Target, a DUF6894 domain-containing protein from Methylobacterium: MPRYFFDVHDGGPEFDDTGTELAGPDESYAKARSLLPDIAREEIPRNGDHRTFTVLVKDENGQPVYSATLTYAGIRLQR

Starting antibody Fv: VH: QVQLVQSGAEVKKPGASVKVSCKAFGYFALIDKIHWVRQAPGQGLEWVGWINMDNGGTNYAQKFQGRVTMTRDTSISTAYMELSRLRSDDTAVYYCARNRFYKKYLDIWGQGTMVTVSS VL: DIQMTQSPSSVSASVGDRVTIACRASESINNYLNWYQQRPGKAPQLLIYAASSLESGVPSRFSGSGSGTDFTLTINSLQPEDFATYYCQQGYTLRWTFGGGTKLEIK

Co-folded model of the target and the binder:
């Protein structure tokens, strides 16, 4: 099975050295979409009102095949 | 919040096997890894290996190749480490610890499981 | 496998002192060097990751530096709760390794 790499950008890149065997590119898109909520659920409560997370999917040749971004922006309206 | 809870202390004879469990509570992403790290009394930390909770893939320290088996049951968010052909120098506290898939460190540790190997 | 060498193996210091602990890798690990604190009778806790980044909740008196093969952990203005053993660990290769530890005793 092809192997895909899921790099995470949260203030700076975290490169995926291990990768995941998936049936094809559609499965890699689905995996990326599932990973973003997992990251956000843990990280947003630990930090302030603004966070941006990007997952970049690469194939075995290092070619980007998918990119997804999730942004959290909280606004304090009263004290 | 995520918490790792390990099985209780074990006393074993040389030549036996032990299987330690590590259950994740609160939250756990399927592709995270669980690492096992041991510490003999009065000694430092020794890395045993990891298991990928999603695909069951493993990587073991060379010292433990052929004696350690790591498994998982994703339906109950539990990782296992089994060490066979025990000897007295396997006496240690065995920790499990979480490695988020996008990190290169261990951020949450279990409480440890004392395994004592004595005649 | 990459060997991680810590020095000193133990150190005694007074409250308020500055302490520096060294960690050396047998080959380059870029910045994939982490520090853990283990208090007596407790599991280790992550202190610093990526050589110099503080984990959430870690006091600013802790700092890490270095890259490649040579790394340091510094504790400024030592406090009584800093009595512990400190371990470095490389996360660069698939087989992780720990340093031998440095026991910090406060006098």
């Amino acid at each position: 099975m092809p192997r895909y790499f899921f790099d995470v950008h949260d203030g700076g890149p975290e490169f995926d050295d291990t990768g995941t065997e998936l049936a094809g590119p559609d499965e890699s898109y689905a995996k990326a979409r599932s990973l973003l909520p997992d990251i956000a659920r843990e990280e947003i409560p630990r930090n302030g009102d603004h966070r941006t997370f990007t997952v970049l999917v690469k194939d075995e040749n290092g070619q980007p095949v998918y990119s997804a971004t999730l942004t959290y922006a909280g606004i304090r309206l009263q004290r | 919040q995520v918490q790792l809870v390990q099985s209780g202390a074990e006393v074993k004879k040389p030549g036996a096997s032990v299987k330690v469990s590590c259950k994740a509570f609160g939250y756990f992403a399927l592709i995270d890894k669980i690492h096992w790290v041991r510490q003999a009394p009065g000694q430092g930390l020794e890395w045993v290996g990891w298991i990928n909770m999603d695909n069951g893939g493993t990587n073991y320290a060379q010292k433990f190749q052929g004696r350690v088996t790591m498994t998982r049951d994703t339906s109950i968010s539990t990782a296992y480490m089994e060490l066979s052909r025990l000897r007295s120098d396997d006496t240690a506290v065995y920790y499990c610890a979480r490695n988020r898939f996008y990190k290169k460190y261990l951020d949450i540790w279990g409480q440890g499981t004392m395994v004592t190997v004595s005649s | 496998d990459i060997q991680m060498t810590q020095s000193p193996s133990s150190v005694s210091a007074s409250v308020g002192d500055r302490v520096t602990i060294a960690c050396r890798a047998s080959e380059s690990i870029n910045n994939y060097l982490n520090w853990y604190q283990q208090r007596p009778g407790k599991a280790p806790q992550l202190l610093i990751y990526a050589a110099s980044s503080l984990e959430s909740g870690v006091p600013s008196r802790f700092s890490g530096s270095g890259s490649g093969t040579d790394f340091t952990l510094t504790i400024n203005s030592l406090q009584p709760e800093d009595f512990a053993t400190y371990y470095c660990q490389q996360g660069y290769t698939l087989r992780w390794t720990f340093g031998g530890g440095t026991k910090l005793e406060i006098k």

The site combines a helical face, running from target Lys31 to Arg46, with strand residues Phe6 and Val8 and a loop spanning Glu14 to Thr20. Antibody residues are marked HC (heavy chain) or LC (light chain), unmarked residues belong to the target, and numbering is sequential along each chain.

At the start, HC Ile31, HC Phe101 and HC Tyr102 cover a hydrophobic patch of Val8, Leu35 and Ile39. Salt bridges join HC Asp54 to Lys31, HC Arg98 and HC Arg100 to Glu42, HC Lys104 to Asp17, and LC Glu55 to Arg46.

All structures and effects on binding here are computed predictions, not measurements. Each variant is built on and compared with the template, meaning the best design so far.

## Variant 1

Problem: What do HC R98Y, HC Y102M and LC E55D do to the starting design?

Solution: Predicted affinity is much lower, and the variant cannot be placed reliably. It gives up the HC Arg98 charge that pairs with Glu42 and the HC Tyr102 hydroxyl that bonds to Glu43, and it shortens the acid facing Arg46. Any of these could matter.

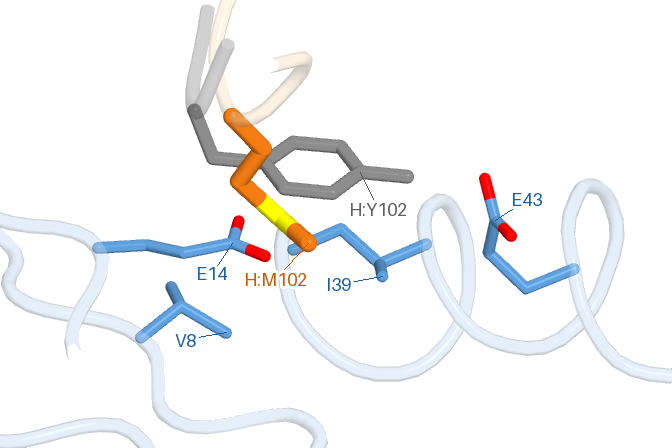
HC Y102M near Val8, Ile39 and Glu43, with the old side chain gray, the new one orange and target residues blue. Only one of the repeated predictions is pictured each time, with dashes for its possible hydrogen bonds; only those that persist from model to model count as bonds in the text.

## Variant 2

Problem: How does the starting design respond to HC L30N, D32T and F101Y?

Solution: The predicted effect is positive, and this becomes the template. HC Asn30 hydrogen bonds to Asp38, where leucine had no stable contact. HC Tyr101 keeps Leu35, trades Val8 and Ile39 for Asp16, and bonds to the Phe6 backbone, as a phenylalanine ring cannot. HC position 32 stays off the target.

The pose also shifts, bringing HC Phe28 against Asp38 and Arg41 while HC Tyr27 leaves Asp38. The new hydrogen bonds plausibly help, though no replacement is tested alone.

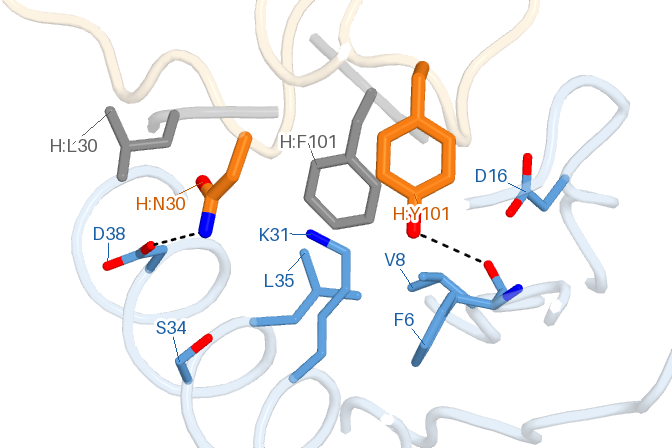
HC F101Y and L30N with Phe6, Asp16, Leu35 and Asp38.

## Variant 3

Problem: HC F28V and I31M keep both positions hydrophobic. What follows?

Solution: The pair is expected to hurt. HC Val28 loses the ring's packing against Asp38 and Arg41, which HC Tyr27 takes over. HC Met31 keeps Leu35 but leaves Asp38 and Ile39 for Lys31. Shape seems to count here as well as hydrophobicity.

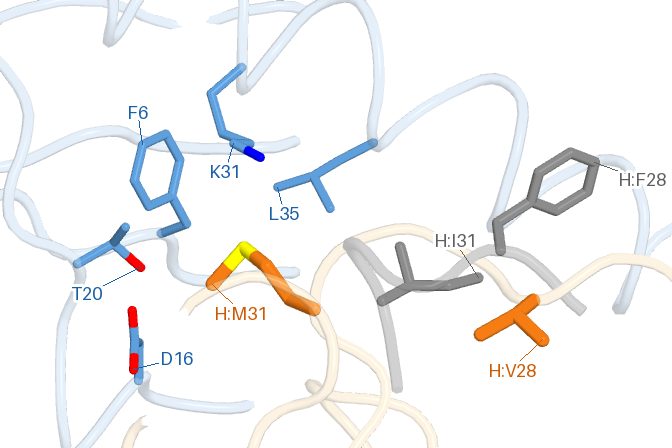
HC I31M and F28V with Lys31 and Leu35, the old binder overlaid on the new pose.

## Variant 4

Problem: What about HC I31V with HC K33F?

Solution: Predicted affinity is lower. One carbon shorter than isoleucine, HC Val31 holds Leu35 but no longer reaches Asp38 or Ile39. HC Phe33, like the lysine before it, only grazes the target loop, and HC Lys104 loses its bond to the Phe15 backbone. Thinner packing on the helix is one likely cause.

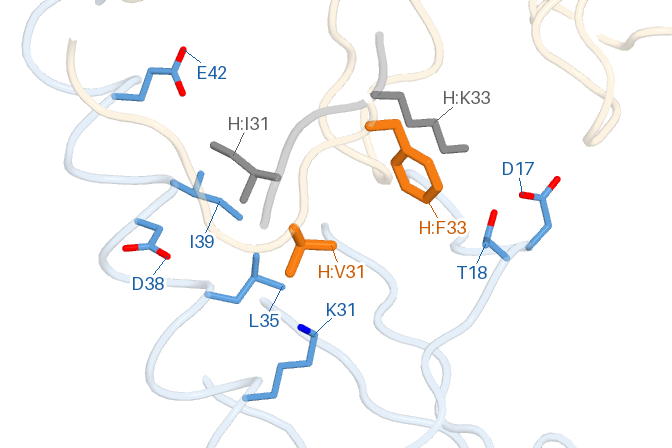
HC I31V and K33F with Thr18, Leu35, Asp38 and Ile39.

## Variant 5

Problem: How do HC N52S and D54L, both in CDR-H2, fare?

Solution: Their predicted effect is strongly negative. HC Leu54 rests against Lys31 but cannot form the aspartate's salt bridge, while HC position 52 has no lasting contact either way. The lost charge pair probably contributes, though the contacts hardly explain so large a drop.

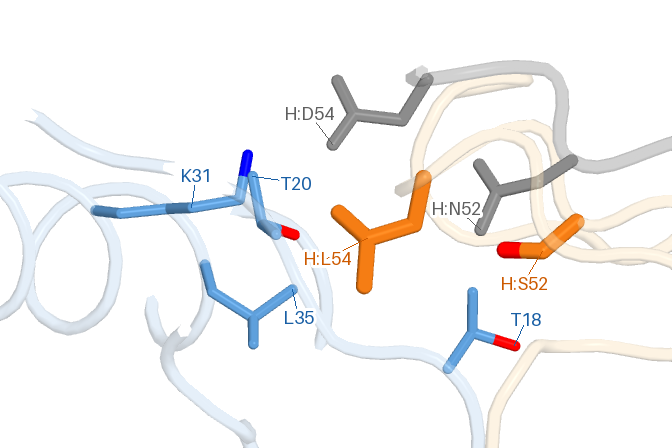
HC D54L and N52S with Thr18, Thr20 and Lys31.

## Variant 6

Problem: What happens when HC I31V comes with HC Y102K?

Solution: Predicted affinity is far lower, with no dependable pose. In the template, HC Tyr102 lies against Val8, Glu14 and Ile39. Lysine might suit the nearby acids, but it is probably a poor cover for the hydrophobic pair. The smaller HC Val31 may add to the cost.

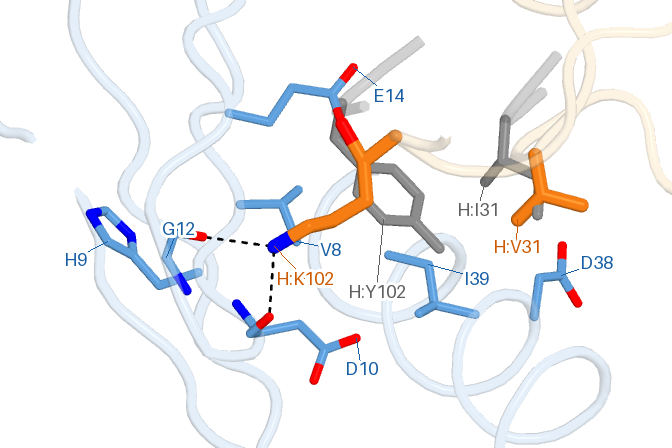
HC Y102K and I31V with Val8, Glu14, Asp38 and Ile39.

## Variant 7

Problem: Where do HC Y101L and Y102R take the template?

Solution: They are expected to hurt greatly, and the modelled complex is too uncertain to read. Leucine lacks the hydroxyl that HC Tyr101 offers the Phe6 backbone, and arginine puts a charge where HC Tyr102 meets Val8 and Ile39. Either could unsettle the interface.

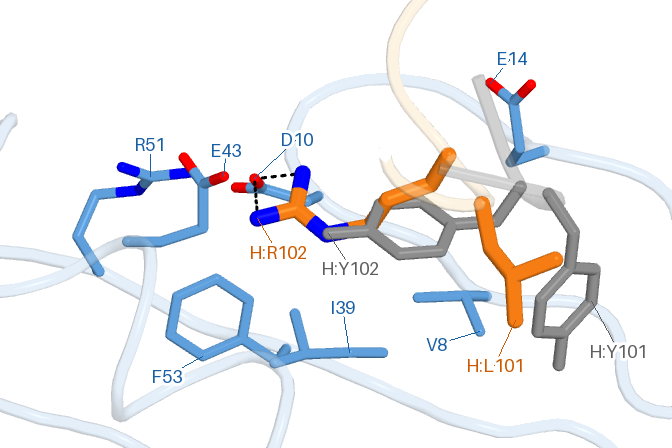
HC Y102R and Y101L with Val8, Glu14, Ile39 and Glu43.

## Variant 8

Problem: What is the effect of HC F28Y together with HC Y102K?

Solution: The predicted effect is sharply negative, and no trustworthy pose emerges. The first replacement adds a hydroxyl to the ring beside Asp38 and Arg41, and the second removes the ring over Val8 and Ile39. Suspicion falls on HC Lys102, shared with variant 6, without clearing its partner.

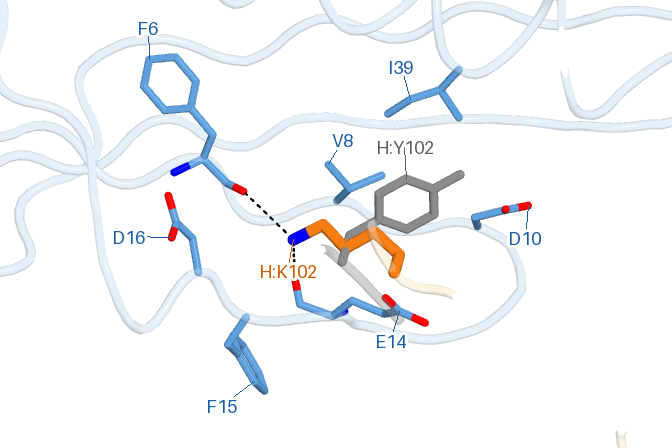
HC Y102K with Val8, Glu14 and Ile39.

## Variant 9

Problem: How do HC F28T and Y101K compare with the template?

Solution: Predicted affinity is much lower. The new contacts are uncertain, but the old ones suggest a reason. Threonine offers Asp38 and Arg41 less surface than a ring does, and lysine brings a flexible, charged chain to the spot where HC Tyr101 fits between Asp16 and Leu35.

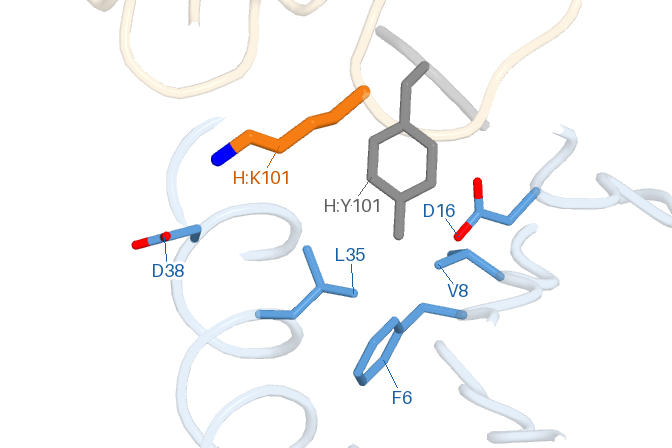
HC Y101K with Phe6, Asp16 and Leu35.

## Variant 10

Problem: What results from combining HC D54L, N55T and Y101A?

Solution: This set is expected to hurt. The Lys31 salt bridge goes, HC Thr55 loses a faint contact with Gly19 and Thr20, and HC Ala101 is too short to reach Phe6, Asp16 or Leu35. The contacts do not explain why the drop is milder than in variant 5, which also carries HC D54L.

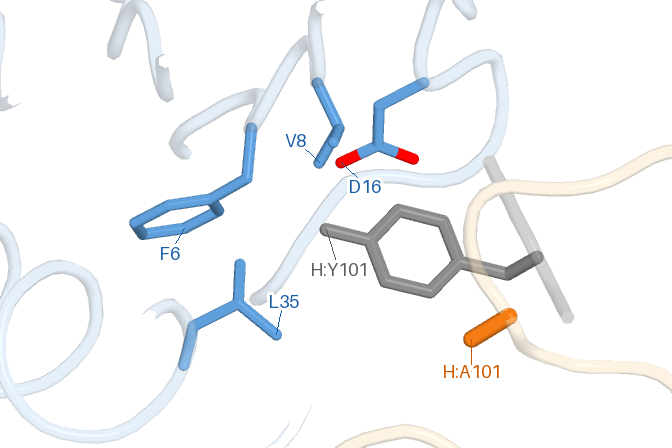
HC Y101A with Phe6, Val8, Asp16 and Leu35.

## Variant 11

Problem: What do HC I31Y and LC L94H change?

Solution: Predicted affinity is higher, and both enter the template. HC Tyr31 gives up Leu35, stays against Asp38 and Ile39, and reaches Glu42 with a hydrogen bond. LC His94 sits against Asp17 as the leucine did, and its polar ring may be a better neighbour for a carboxylate. Either or both could be responsible.

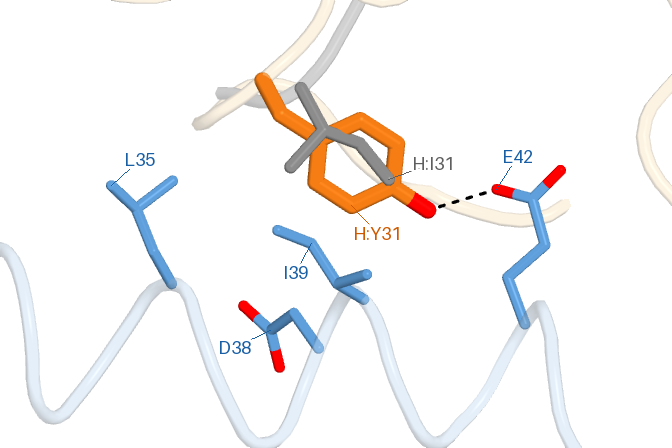
HC I31Y with Leu35, Asp38, Ile39 and Glu42.

## Variant 12

Problem: On this template, what comes of HC N30H and Y101S?

Solution: A large negative effect is predicted. HC Asn30 packs against Leu35 and bonds to Asp38, whereas histidine merely brushes Asp38. HC Ser101 keeps a hydroxyl but loses Phe6 and Asp16, suggesting that the group needs the ring to position it. The pose moves, and HC Tyr31 loses its bond to Glu42.

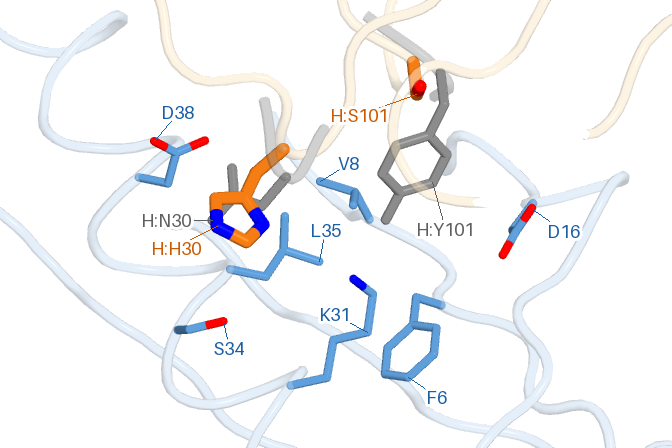
HC N30H and Y101S with Phe6, Asp16, Leu35 and Asp38.

## Variant 13

Problem: HC Y31V and Y102L exchange rings for branched side chains. Which way does the prediction move?

Solution: Predicted affinity is far lower. HC Val31 lies along the helix without the Glu42 bond, and HC Leu102 keeps Val8 and Glu14 but trades Ile39 for Asp10. The binder shifts, taking HC Asn30 off Leu35 and Asp38. Leucine apparently cannot span the patch as HC Tyr102 does.

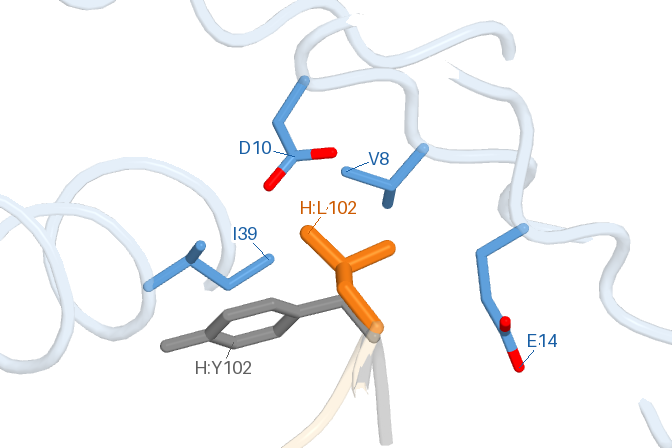
HC Y102L with Val8, Asp10, Glu14 and Ile39, the old binder overlaid on the new pose.

## Variant 14

Problem: What happens with HC Y31I and R100L?

Solution: The pair is expected to help, and the variant becomes the template. HC Ile31 packs against Asp38, Ile39 and Glu42. HC Arg100 bridges Glu42 and Glu43 but lies near the positive Arg46, while leucine simply rests on Glu42. Elsewhere, HC Asn30 gains a bond to the Ser34 backbone, and HC Tyr102 gains one to Glu43.

Relief of repulsion and a better fit nearby may outweigh the lost salt bridges. Since HC position 31 is back to isoleucine, the gain over variant 2 belongs to HC R100L and LC L94H taken together.

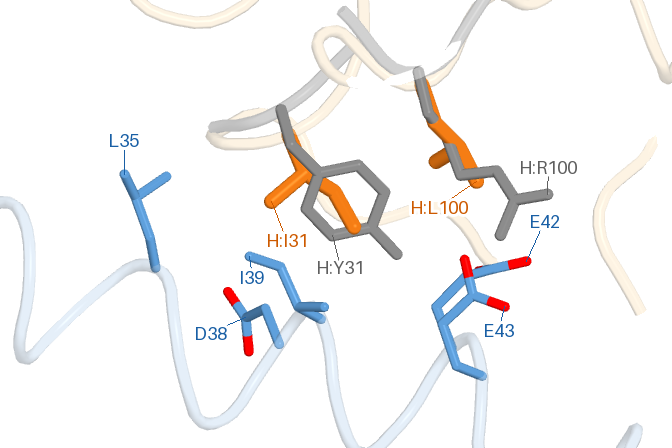
HC Y31I and R100L with Asp38, Ile39, Glu42 and Glu43.

## Variant 15

Problem: How does the template take HC Y102G and K104S?

Solution: The predicted effect is strongly negative. HC Gly102 makes a backbone bond with Gly12 but has no side chain to cover Val8 and Ile39. HC Ser104 only skims Pro13, losing the lysine's links to Asp17 and the Phe15 backbone. In the altered pose, new salt bridges to Asp10 and Glu14 evidently fail to compensate.

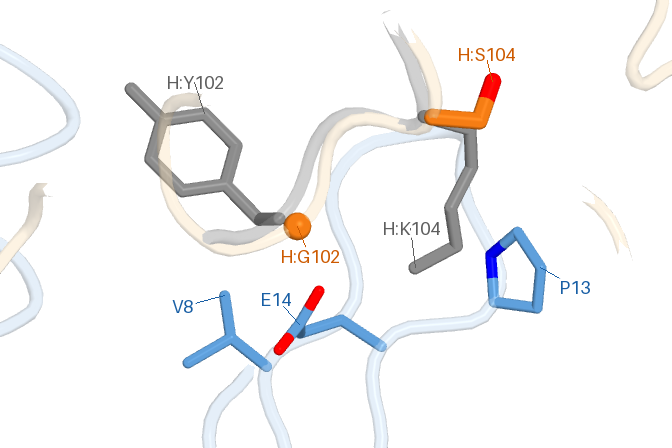
HC Y102G and K104S with Val8, Pro13 and Glu14, the old binder overlaid on the new pose.

## Variant 16

Problem: What should we expect of HC F28D, R98H and Y102L?

Solution: They are expected to hurt badly, and the binder finds no convincing placement. In the template's geometry, HC Asp28 would face the like-charged Asp38, HC His98 would probably lose the Glu42 salt bridge, and HC Leu102 could not bond to Glu43. These costs cannot be separated.

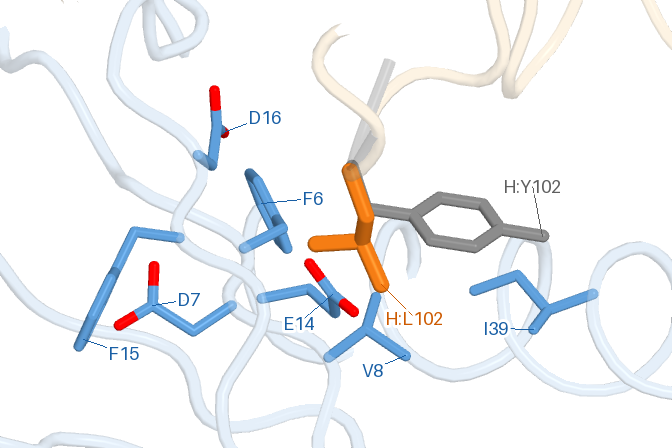
HC Y102L with Val8, Glu14 and Ile39, the variant overlaid on the template's pose.

## Variant 17

Problem: HC Y101N and Y102N put amides at neighbouring positions. What is the result?

Solution: Predicted affinity is much lower, and the pose is unresolved. Asparagine can hydrogen bond, but it probably lacks the reach and broad face with which the tyrosines cover Phe6, Val8, Leu35 and Ile39.

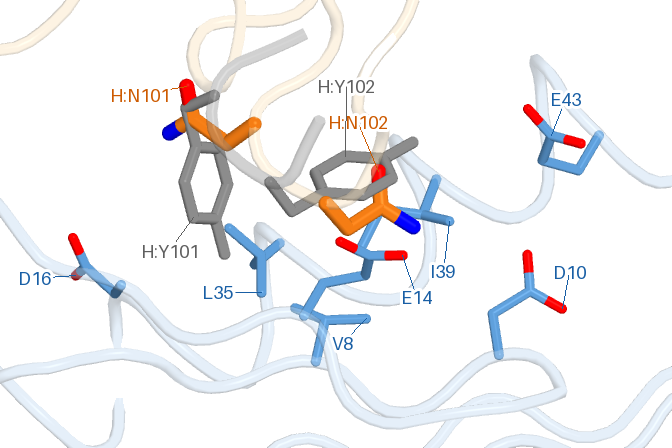
HC Y102N and Y101N with Val8, Asp16, Leu35 and Ile39.

## Variant 18

Problem: What do HC F28Y and R98M do together?

Solution: Their predicted effect is large and negative. HC Tyr28 keeps the ring's packing, adds Glu42 and bonds to Arg41. HC Met98, however, loses the Glu42 salt bridge and makes no lasting contact, while HC Asn30 slips from Ser34 and Leu35. The missing charge is a plausible cause, since this template already lacks HC Arg100, but HC F28Y may share the blame.

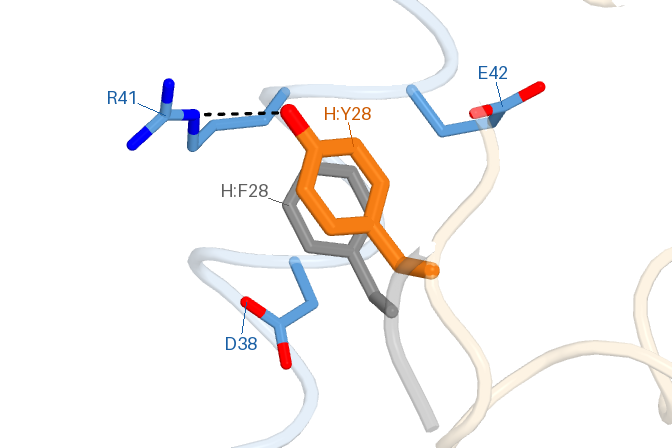
HC F28Y with Asp38, Arg41 and Glu42.

## What the predictions favor

The best design overall is variant 14: VH: QVQLVQSGAEVKKPGASVKVSCKAFGYFANITKIHWVRQAPGQGLEWVGWINMDNGGTNYAQKFQGRVTMTRDTSISTAYMELSRLRSDDTAVYYCARNLYYKKYLDIWGQGTMVTVSS VL: DIQMTQSPSSVSASVGDRVTIACRASESINNYLNWYQQRPGKAPQLLIYAASSLESGVPSRFSGSGSGTDFTLTINSLQPEDFATYYCQQGYTHRWTFGGGTKLEIK

It carries HC L30N, D32T, R100L and F101Y, plus LC L94H. Its predicted affinity is far higher than that of the start, and its interface is modelled with confidence.

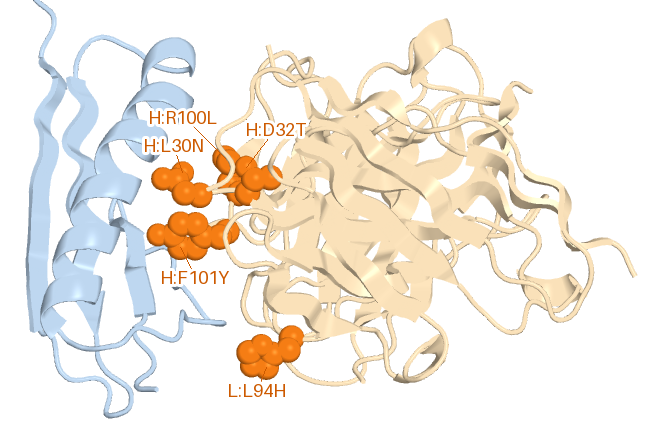
The final complex, with the target pale blue, the binder pale orange and side chains that differ from the start as orange spheres.

The predictions favor tyrosines at HC positions 101 and 102, whose rings cover the hydrophobic patch while their hydroxyls can reach the Phe6 backbone and Glu43. Along the helix, they favor HC Phe28 against Asp38 and Arg41, HC Asn30 as a hydrogen-bonding partner for Asp38, and isoleucine or tyrosine at HC position 31.

Around this core, the preferred design matches charges: HC Asp54 with Lys31, HC Arg98 with Glu42, HC Lys103 with Glu14 and Glu43, HC Lys104 with Asp17, and HC Asp107 with Arg46. LC His94 also lies against Asp17, and a neutral leucine appears to suit HC position 100, where arginine sits close to Arg46.

Because replacements always come in groups, each single-position preference is an inference. On that footing, the predictions argue against small, aliphatic or charged substitutes for the central tyrosines, against shrinking HC Phe28 or HC Ile31, and against removing the charges at HC positions 54, 98 and 104.